# Mutations in a designed minibinder against a Nocardioides HNH motif protein

The surface covered by the binder was a patch of helix, strand and loop on an HNH endonuclease signature motif containing protein from Nocardioides. It presented arginines and histidines alongside aromatic side chains and exposed backbone. The binder was a helical miniprotein of 64 residues.

Target sequence: MYAHLRSDSDVVETAGSTITTEQLAAWCRAPGTKVTVKPVVDLPGGDPAAAQALAERVAAWLDTDAHVRPVIDLSADLASSGYQPSPTLAAQVDLRDRRCVFPYCNRRRTDRDHIRPYDPGGETRSSNLARLCRAHHRAKTHSTWRYVQLRPGVYQWHSPAGATYTVDRSQEP

Starting binder sequence: SDLYDRVLDRMDRVAKGDDSLWTSLLEQFPERIRRIHQANPGLSPDEIREEAAEHMLKILDRLA

Backbone model:
């Protein structure tokens, strides 16, 4: 399960609910229960030391019987070699961009798009990946609609006619 | 949400592989949403998308 953490809080968001760290630990200790915890944070600018400190705090809360996966920081700039993102990079992009990042689109069924195309030379990384539905992926491919990532989860689009749109998917439901 | 999807599917059928027509239709949809939002700041995002989609479907029906 994904557990959204804040460095300044004793509460955790999971599956749209807010619980205490004590409640999460109690669930992980329940007899016959095997839980995998996937910690998620958003540390502006990326912060490996703070992410590591939160990972150590989660491990201490859960008292070792749960499987705790490495922390995913939604603001970290992760990278993979090759075209396909690693599972961690793929998960980060999907959690960061809550839906299609085209202006006003509300579609949640999406693919991951290389903002700068992989061929010829776009990297497979957090700063070059975003979520687009099939229709808006087609628009990017077959028109002069273009976009850039201003910061994690925030995009600026330019239409063929020169209109500009700013989209923030990290904070919209 | 289905209304938004119906607009996108209808645009594809109306364009019939004409990339210039496809691009023109796609230019209009977000701009219509922006204009409706500006004129109706009290409407929810879903209400604004639905109103814009209704207008776009009427346009697309004329092109069919």
């Amino acid at each position: 399960m994904y557990a959204h953490l804040r460095s300044d809080s004793d509460v955790v968001e999971t599956a749209g609910s807010t619980i205490t760290t004590e409640q999460l630990a109690a669930w992980c200790r329940a007899p016959g229960t095997k839980v995998t915890v996937k910690p998620v944070v958003d540390l502006p600018g990326g912060d490996p030391a703070a992410a590591q400190a939160l990972a150590e705090r989660v491990a201490a809360w859960l008292d070792t019987d749960a499987h705790v996966r490495p922390v995913i920081d939604l603001s970290a700039d992760l990278a993979s070699s090759g075209y396909q993102p690693s599972p961690t990079l793929a998960a980060q992009v999907d959690l960061r961009d809550r839906r299609c990042v085209f202006p006003y689109c509300n579609r949640r069924r999406t693919d991951r798009d290389h903002i700068r195309p992989y061929d010829p030379g776009g990297e497979t990384r957090s700063s070059n990946l975003a979520r687009l539905c099939r229709a808006h992926h087609r628009a990017k491919t077959h028109s002069t609609w273009r976009y850039v990532q201003l910061r994690p989860g925030v995009y600026q689009w330019h239409s063929p006619a020169g209109a500009t749109y700013t989209v923030d998917r990290s904070q919209e439901p | 949400s289905d209304l938004y999807d119906r607009v996108l599917d209808r645009m594809d059928r109306v364009a019939k592989g004409d990339d210039s027509l496809w691009t023109s239709l796609l230019e209009q949809f977000p701009e219509r949403i922006r204009r409706i939002h500006q004129a109706n700041p009290g409407l929810s995002p879903d209400e604004i998308r639905e109103e814009a989609a209704e207008h776009m479907l009427k346009i697309l029906d004329r092109l069919a």

In the starting design, binder helix 1 lay against target residues C105, R107, H136 and R138. Helix 2 crossed the target's aromatic F102, Y104, W145 and Y165 and reached S159 to A161, while helix 3 met the loop at Y104 and N106. Throughout, residues numbered above 100 belong to the target and all others to the binder.

All structures and changes in binding were predicted by computation, and none was measured experimentally. Each variant was made from, and compared with, the best design up to that point, called the parent. The starting design served as the parent until a variant outperformed it.

## Contacts with the target loops around C105 and P160

The Y4E mutation replaced a helix 1 tyrosine that had rested against target C105 and H136. It was expected to hurt binding. The variant could not be placed on the target with confidence, so its contacts were unknown. A short, charged side chain was probably a poor substitute for an aromatic ring that could cover the cysteine and histidine.

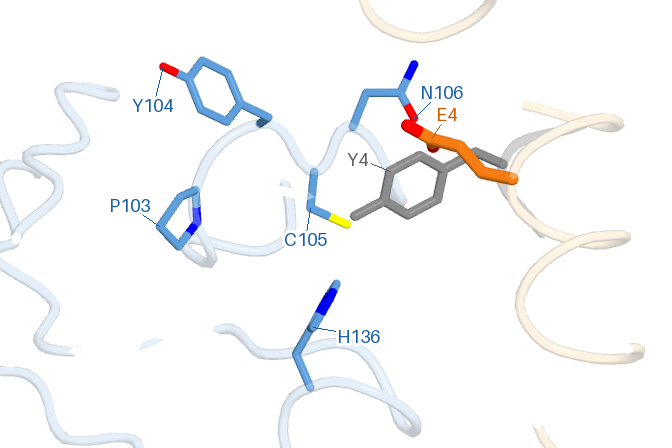
The Y4E site, with the old side chain in gray, the new one in orange, and target residues including C105 and H136 in blue. In every panel, a dashed line is a polar contact in that particular model; the description keeps to bonds found in a majority of the models.

On helix 2, E27K reversed the charge of a glutamate that had hydrogen bonded to target S159 and the backbone of A161, and had also packed against A161. The modelled interaction became much weaker, and no reliable binding arrangement emerged. Lysine cannot accept hydrogen bonds as a carboxylate does, and its positive charge may also have been unwelcome on an arginine-bearing surface.

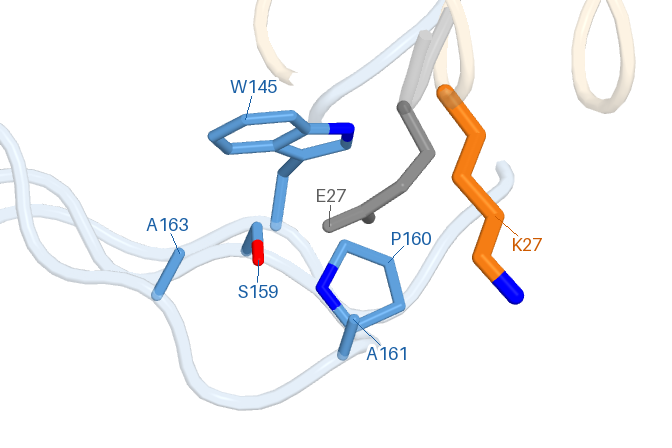
E27K beside target W145, S159, P160, A161 and A163.

E27D kept the negative charge but shortened the side chain that had reached S159 and A161. This weakened the modelled interaction. The aspartate hydrogen bonded to W145 instead and lay against W145 and P160. Binder L26 lost its packing with F102 and W145, although D19 gained a salt bridge to R138. Charge alone was apparently insufficient, perhaps because aspartate fell short of the glutamate's partners.

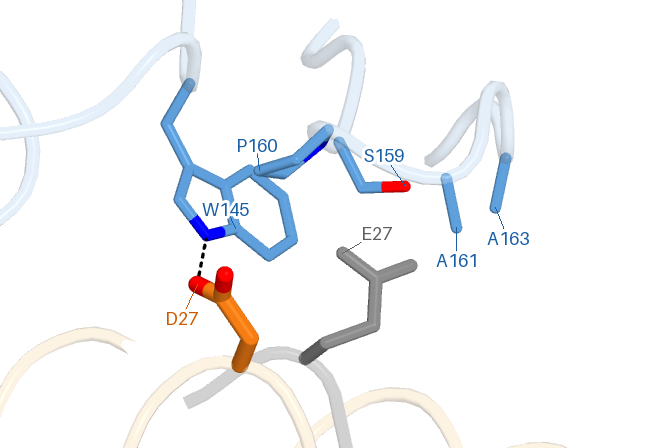
E27D with target W145 and the segment around S159 and A161.

In helix 3, R49 had donated a hydrogen bond to the backbone of target Y104 and leaned on N106. Its replacement in R49H was expected to hurt. Histidine preserved the backbone bond but packed against Y104 in place of N106. Binder Y4 and D19 gained contacts, while T23, L26 and E31 lost some. The longer arginine may have held the binder in a position that better suited helix 2.

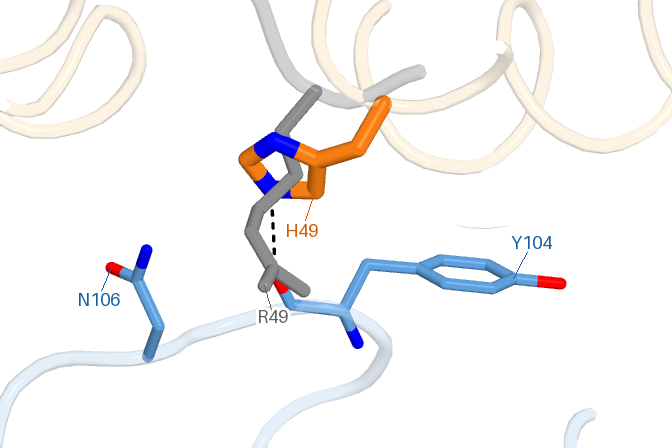
R49H next to target Y104 and N106.

L8T put a small, polar, branched residue in place of the helix 1 leucine that had lain along target R107. The result was a far weaker modelled interaction, without a dependable placement of the binder. Leucine probably supplied nonpolar bulk against the arginine's hydrocarbon stem, which threonine was too small to match.

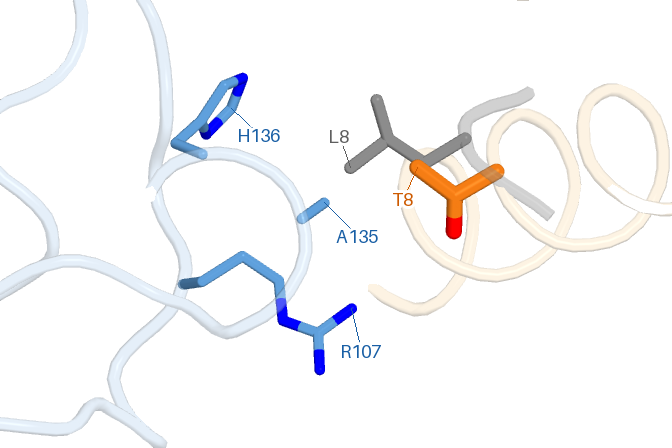
L8T among target R107, A135 and H136.

L8K exchanged the same leucine, and its contact with R107, for a long, positively charged side chain. This mutation was expected to hurt severely, and the geometry of the complex was left uncertain. Length evidently did not replace nonpolar character, and the lysine may have been repelled by the neighbouring arginine.

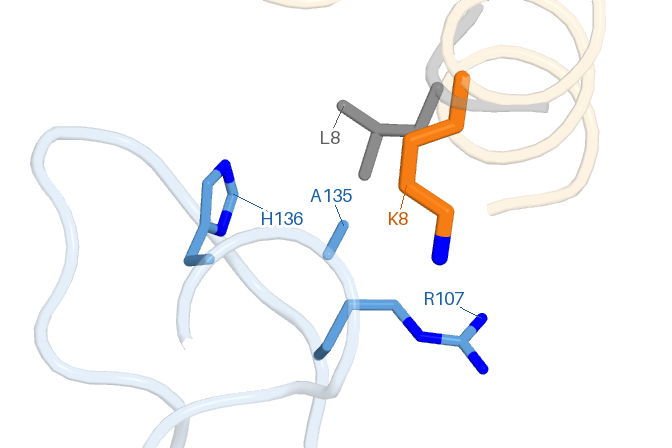
L8K shown with target R107, A135 and H136.

## Helix 2 along the aromatic patch and its rim

R34K conserved the charge of a binder arginine that had packed against target Y104 and Y165 and hydrogen bonded to the T164 backbone. The modelled interaction grew weaker. Lysine only grazed these residues, and binder L26 and P30 both lost contact with W145. The position seemed to depend on the flat guanidinium group, which can lie against aromatic rings while donating hydrogen bonds.

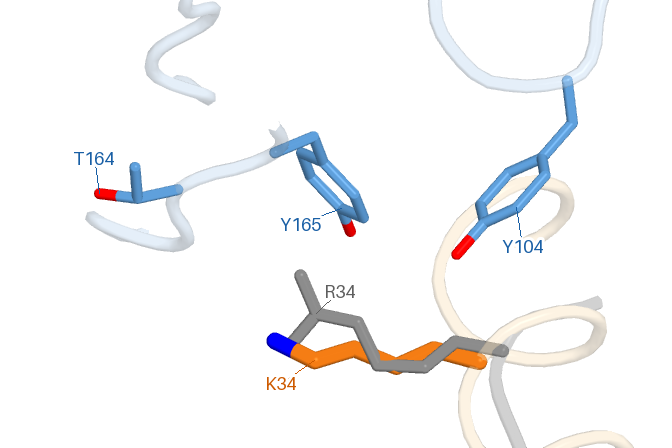
R34K facing target Y104, T164 and Y165.

E27A cut the glutamate that had bonded to S159 and A161 back to a methyl group. The truncation was expected to hurt. Alanine made only marginal contact with W145, and the packing of binder T23 with P160 and of L26 with W145 disappeared. New contacts at Y4 and D19 did not compensate. Since the penalty was smaller than with lysine, losing the carboxylate and adding positive charge probably carried separate costs.

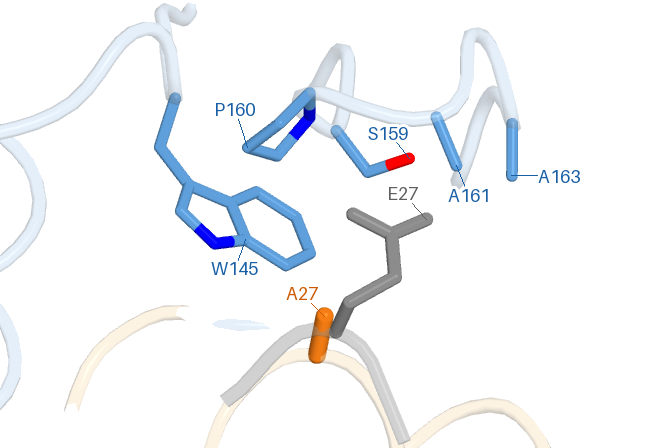
E27A near target W145, S159 and A161.

With E27Q, the carboxylate that had engaged S159 and A161 became a neutral amide of nearly the same size. A weaker modelled interaction followed. Glutamine settled against W145 and P160 without forming the original hydrogen bonds, and binder T23, L26 and E31 also lost contacts. Together with E27D, this suggested that the site preferred glutamate's reach and charge in combination.

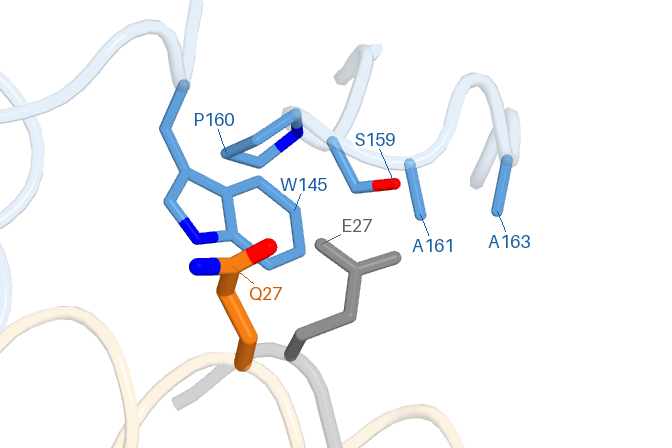
E27Q alongside target W145, S159, P160 and A161.

## The surface from R107 to the P160 loop

D5F placed an aromatic ring where a helix 1 aspartate had formed a salt bridge with target R107. The modelled interaction stayed about the same, and the mutation was not kept. Phenylalanine spread over C105, N106 and R107, so added packing may have offset the lost charge pair, or that pair may have contributed little.

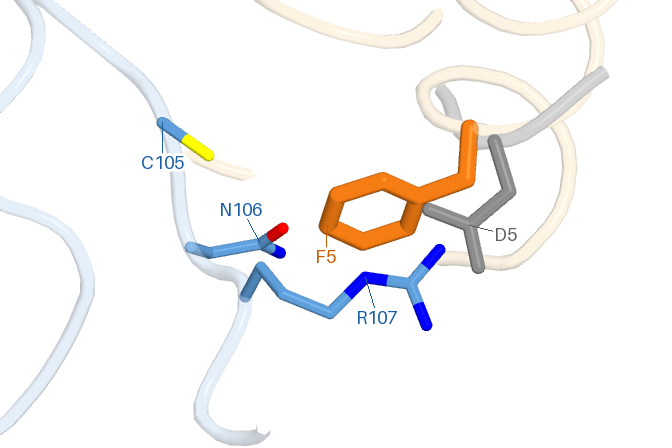
D5F against target C105, N106 and R107.

L8W enlarged the nonpolar side chain that had contacted R107. It was expected neither to help nor to hurt appreciably, so the parent was retained. Tryptophan touched both R107 and H136, while binder Y4 gave up H136 and formed a hydrogen bond to the Y104 backbone. Position 8 appeared to have room for a larger hydrophobic group, though taking over a neighbour's contact brought no net gain.

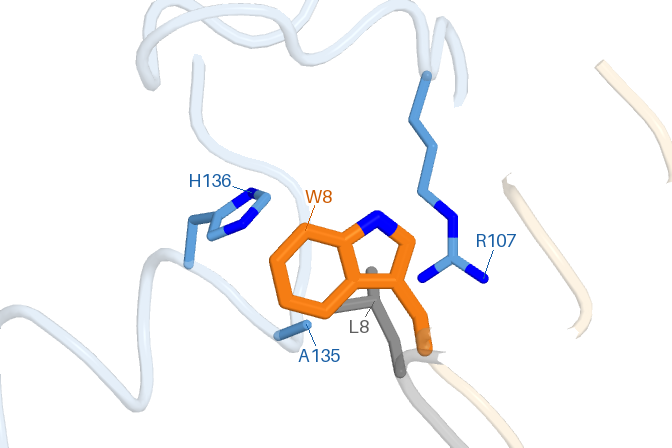
L8W beside target R107, A135 and H136.

W22Y substituted a smaller, hydroxyl-bearing ring for a helix 2 tryptophan that had only brushed target A135 and A139. The modelled interaction weakened. Tyrosine made similarly faint contact with A135 and R138. Binder D19 and E27 gained packing, but T23 left P160, L26 left W145, and R34 lost its bond to T164. The local contacts did not explain the result, which may have reflected a shift in how helix 2 was seated.

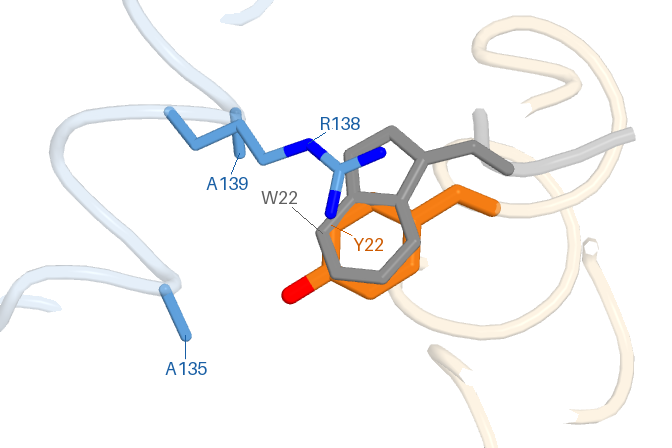
W22Y with target A135, R138 and A139.

In L8S, the leucine against R107 gave way to a small polar serine. This was expected to hurt greatly, and the prediction yielded no trustworthy complex. With threonine and lysine also damaging and tryptophan tolerated, the simplest reading was that position 8 needed a sizeable hydrophobic side chain.

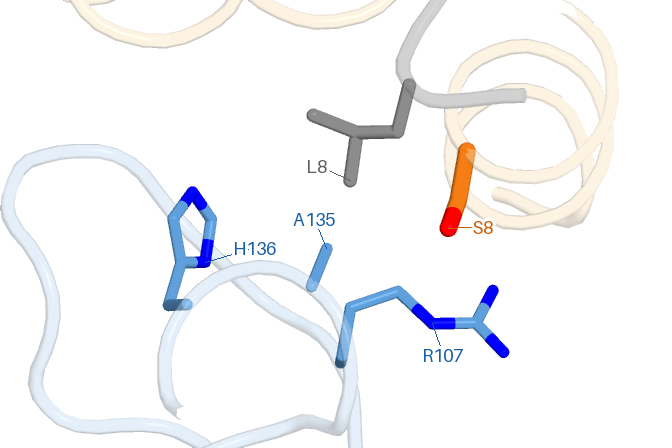
L8S near target R107, A135 and H136.

E27R introduced a guanidinium group where glutamate had hydrogen bonded to S159 and A161. The modelled interaction weakened sharply, and the binder's position could not be established. The resemblance to E27K supported the inference that positive charge here was more disruptive than a neutral or shortened side chain.

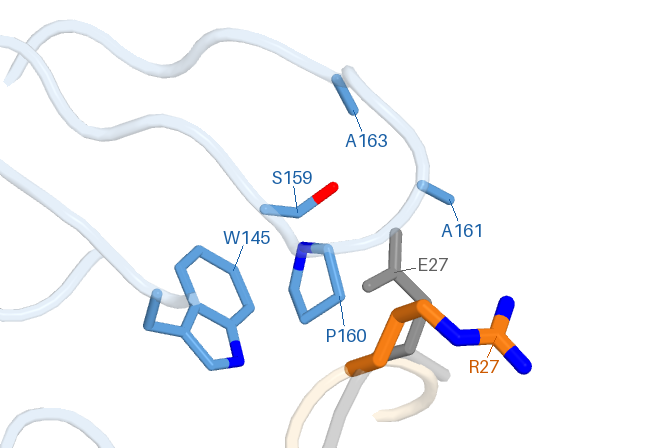
E27R shown with target W145, S159, P160, A161 and A163.

D5W traded the aspartate paired with R107 for the largest aromatic side chain. Little changed in the strength of the modelled interaction, and the starting design remained the parent. Tryptophan rested against R107, a pairing that generally suits an aromatic ring and a cation. As with D5F, packing seemed an adequate substitute for the salt bridge.

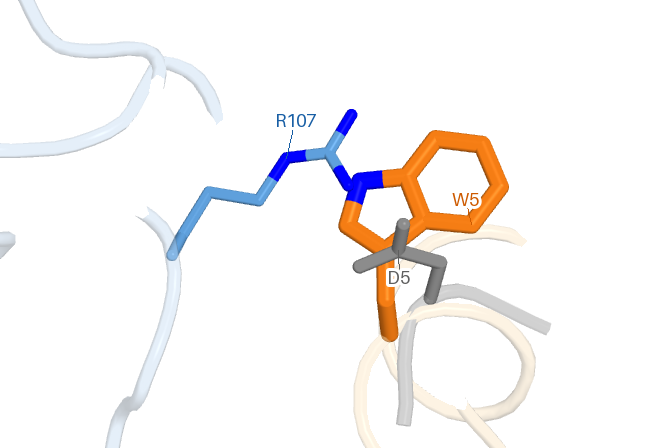
D5W next to target R107.

## The outer face of helix 1 and the surface around H142

R6E reversed the charge of a helix 1 arginine that had made no consistent contact with the target. The modelled interaction became much stronger, and this variant became the parent. E6 likewise had no stable target partner. Elsewhere, the backbone of binder A15 hydrogen bonded to R138, D19 formed a salt bridge with R138 and touched H142, and Y4 lost contact with H136.

These contacts did not fully explain the gain, since the D19 salt bridge had also appeared in variants with weaker predicted binding. One plausible cause was longer-range electrostatics, because a more negative helix 1 would better complement target R107, R134 and R138.

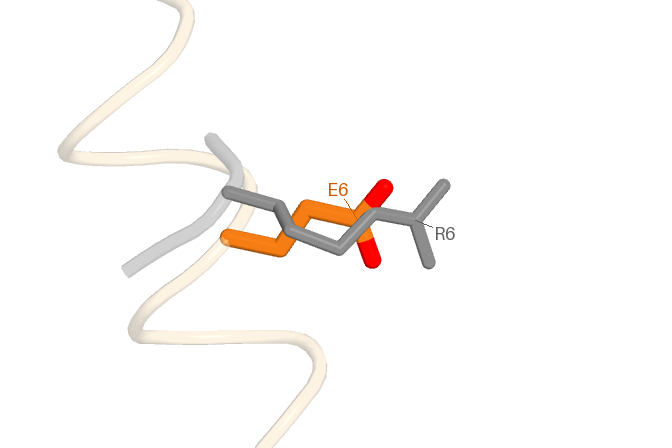
R6E on the binder, with no target residue close enough to be drawn.

W22Y was then made in the R6E parent, where the tryptophan had packed against target A135 and R138. The modelled interaction was essentially unchanged, and tryptophan was retained. Tyrosine hydrogen bonded to the A135 backbone and stayed against R138, while the contacts recently gained by binder A15 and D19 were lost. The new bond may have balanced those losses. The same mutation had been expected to hurt in the starting design, so its effect appeared to depend on the surrounding sequence.

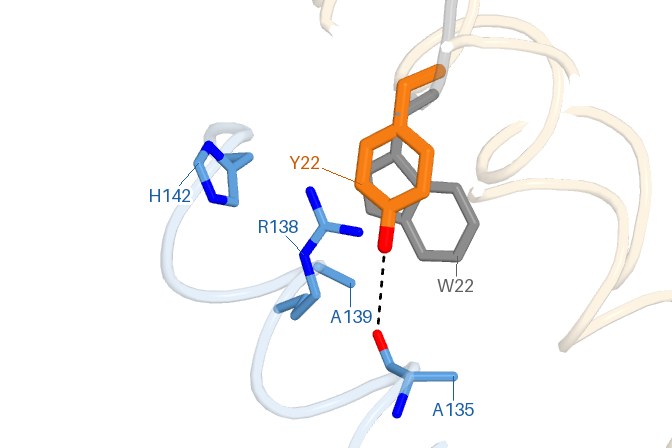
W22Y among target A135, R138, A139 and H142.

T23Q, also made in the R6E parent, lengthened a polar helix 2 residue that had touched target S143 and P160. It was expected to help and was carried forward. Glutamine remained against S143 and hydrogen bonded to the H142 backbone, and binder W22 gained packing with A139, H142 and S143. The A15 and D19 contacts with R138 and H142 were lost. The longer amide probably reached a backbone group unavailable to threonine, and the closer fit of W22 may have added to the benefit.

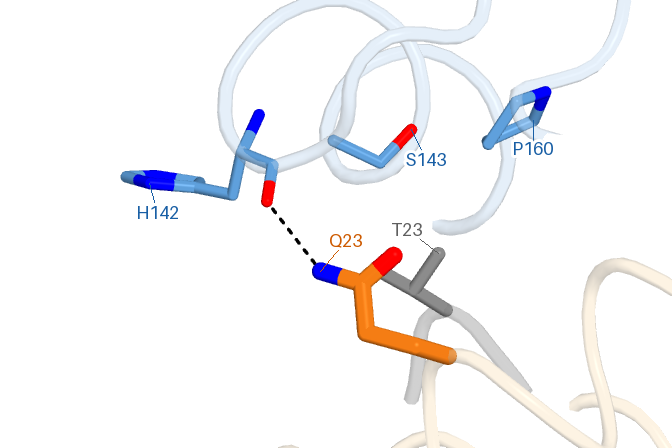
T23Q beside target H142, S143 and P160.

## The interface as a whole

The best design overall combined R6E and T23Q. Its modelled interaction was much stronger than that of the starting design, and its interface was predicted with confidence.

Final binder sequence: SDLYDEVLDRMDRVAKGDDSLWQSLLEQFPERIRRIHQANPGLSPDEIREEAAEHMLKILDRLA

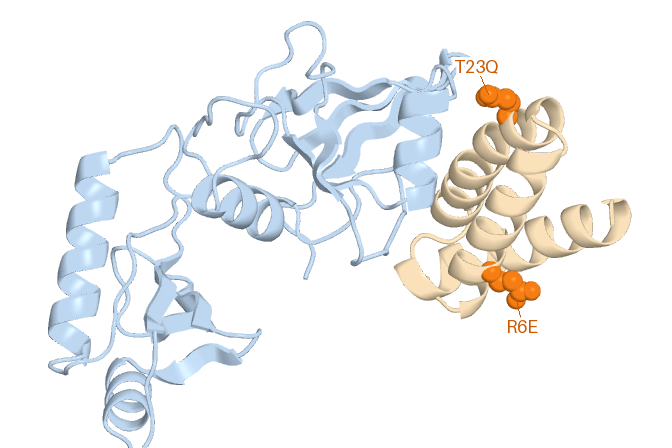
The whole final complex, with the target in pale blue, the binder in pale orange, and the side chains that differ from the start as orange spheres.

On helix 1, the predictions favored acidic residues around a hydrophobic anchor. In the final design, D5 and D9 paired with target R107, and D12 with R134 and R138. Glutamate was strongly preferred to arginine at position 6 despite lacking a steady target contact. Position 8 called for nonpolar bulk, either leucine or tryptophan, and position 4 favored tyrosine over glutamate. Position 5 accepted aspartate or an aromatic ring.

On helices 2 and 3, the predictions favored side chains able to reach the target's backbone: glutamine at 23 for H142, glutamate at 27 for A161 and nearby S159, arginine at 34 for T164, and arginine at 49 for Y104. Tryptophan was the safer choice at 22. Binder L26, P30 and I33 covered the aromatic patch and E31 bonded to Y165, although these positions were not varied.

The predictions weighed most heavily against positive charge at 27 and against small polar residues or lysine at 8. They also disfavored the seemingly conservative E27D, E27Q and R34K, each of which kept the charge or the approximate size of a side chain but lost its original hydrogen bonding to the target.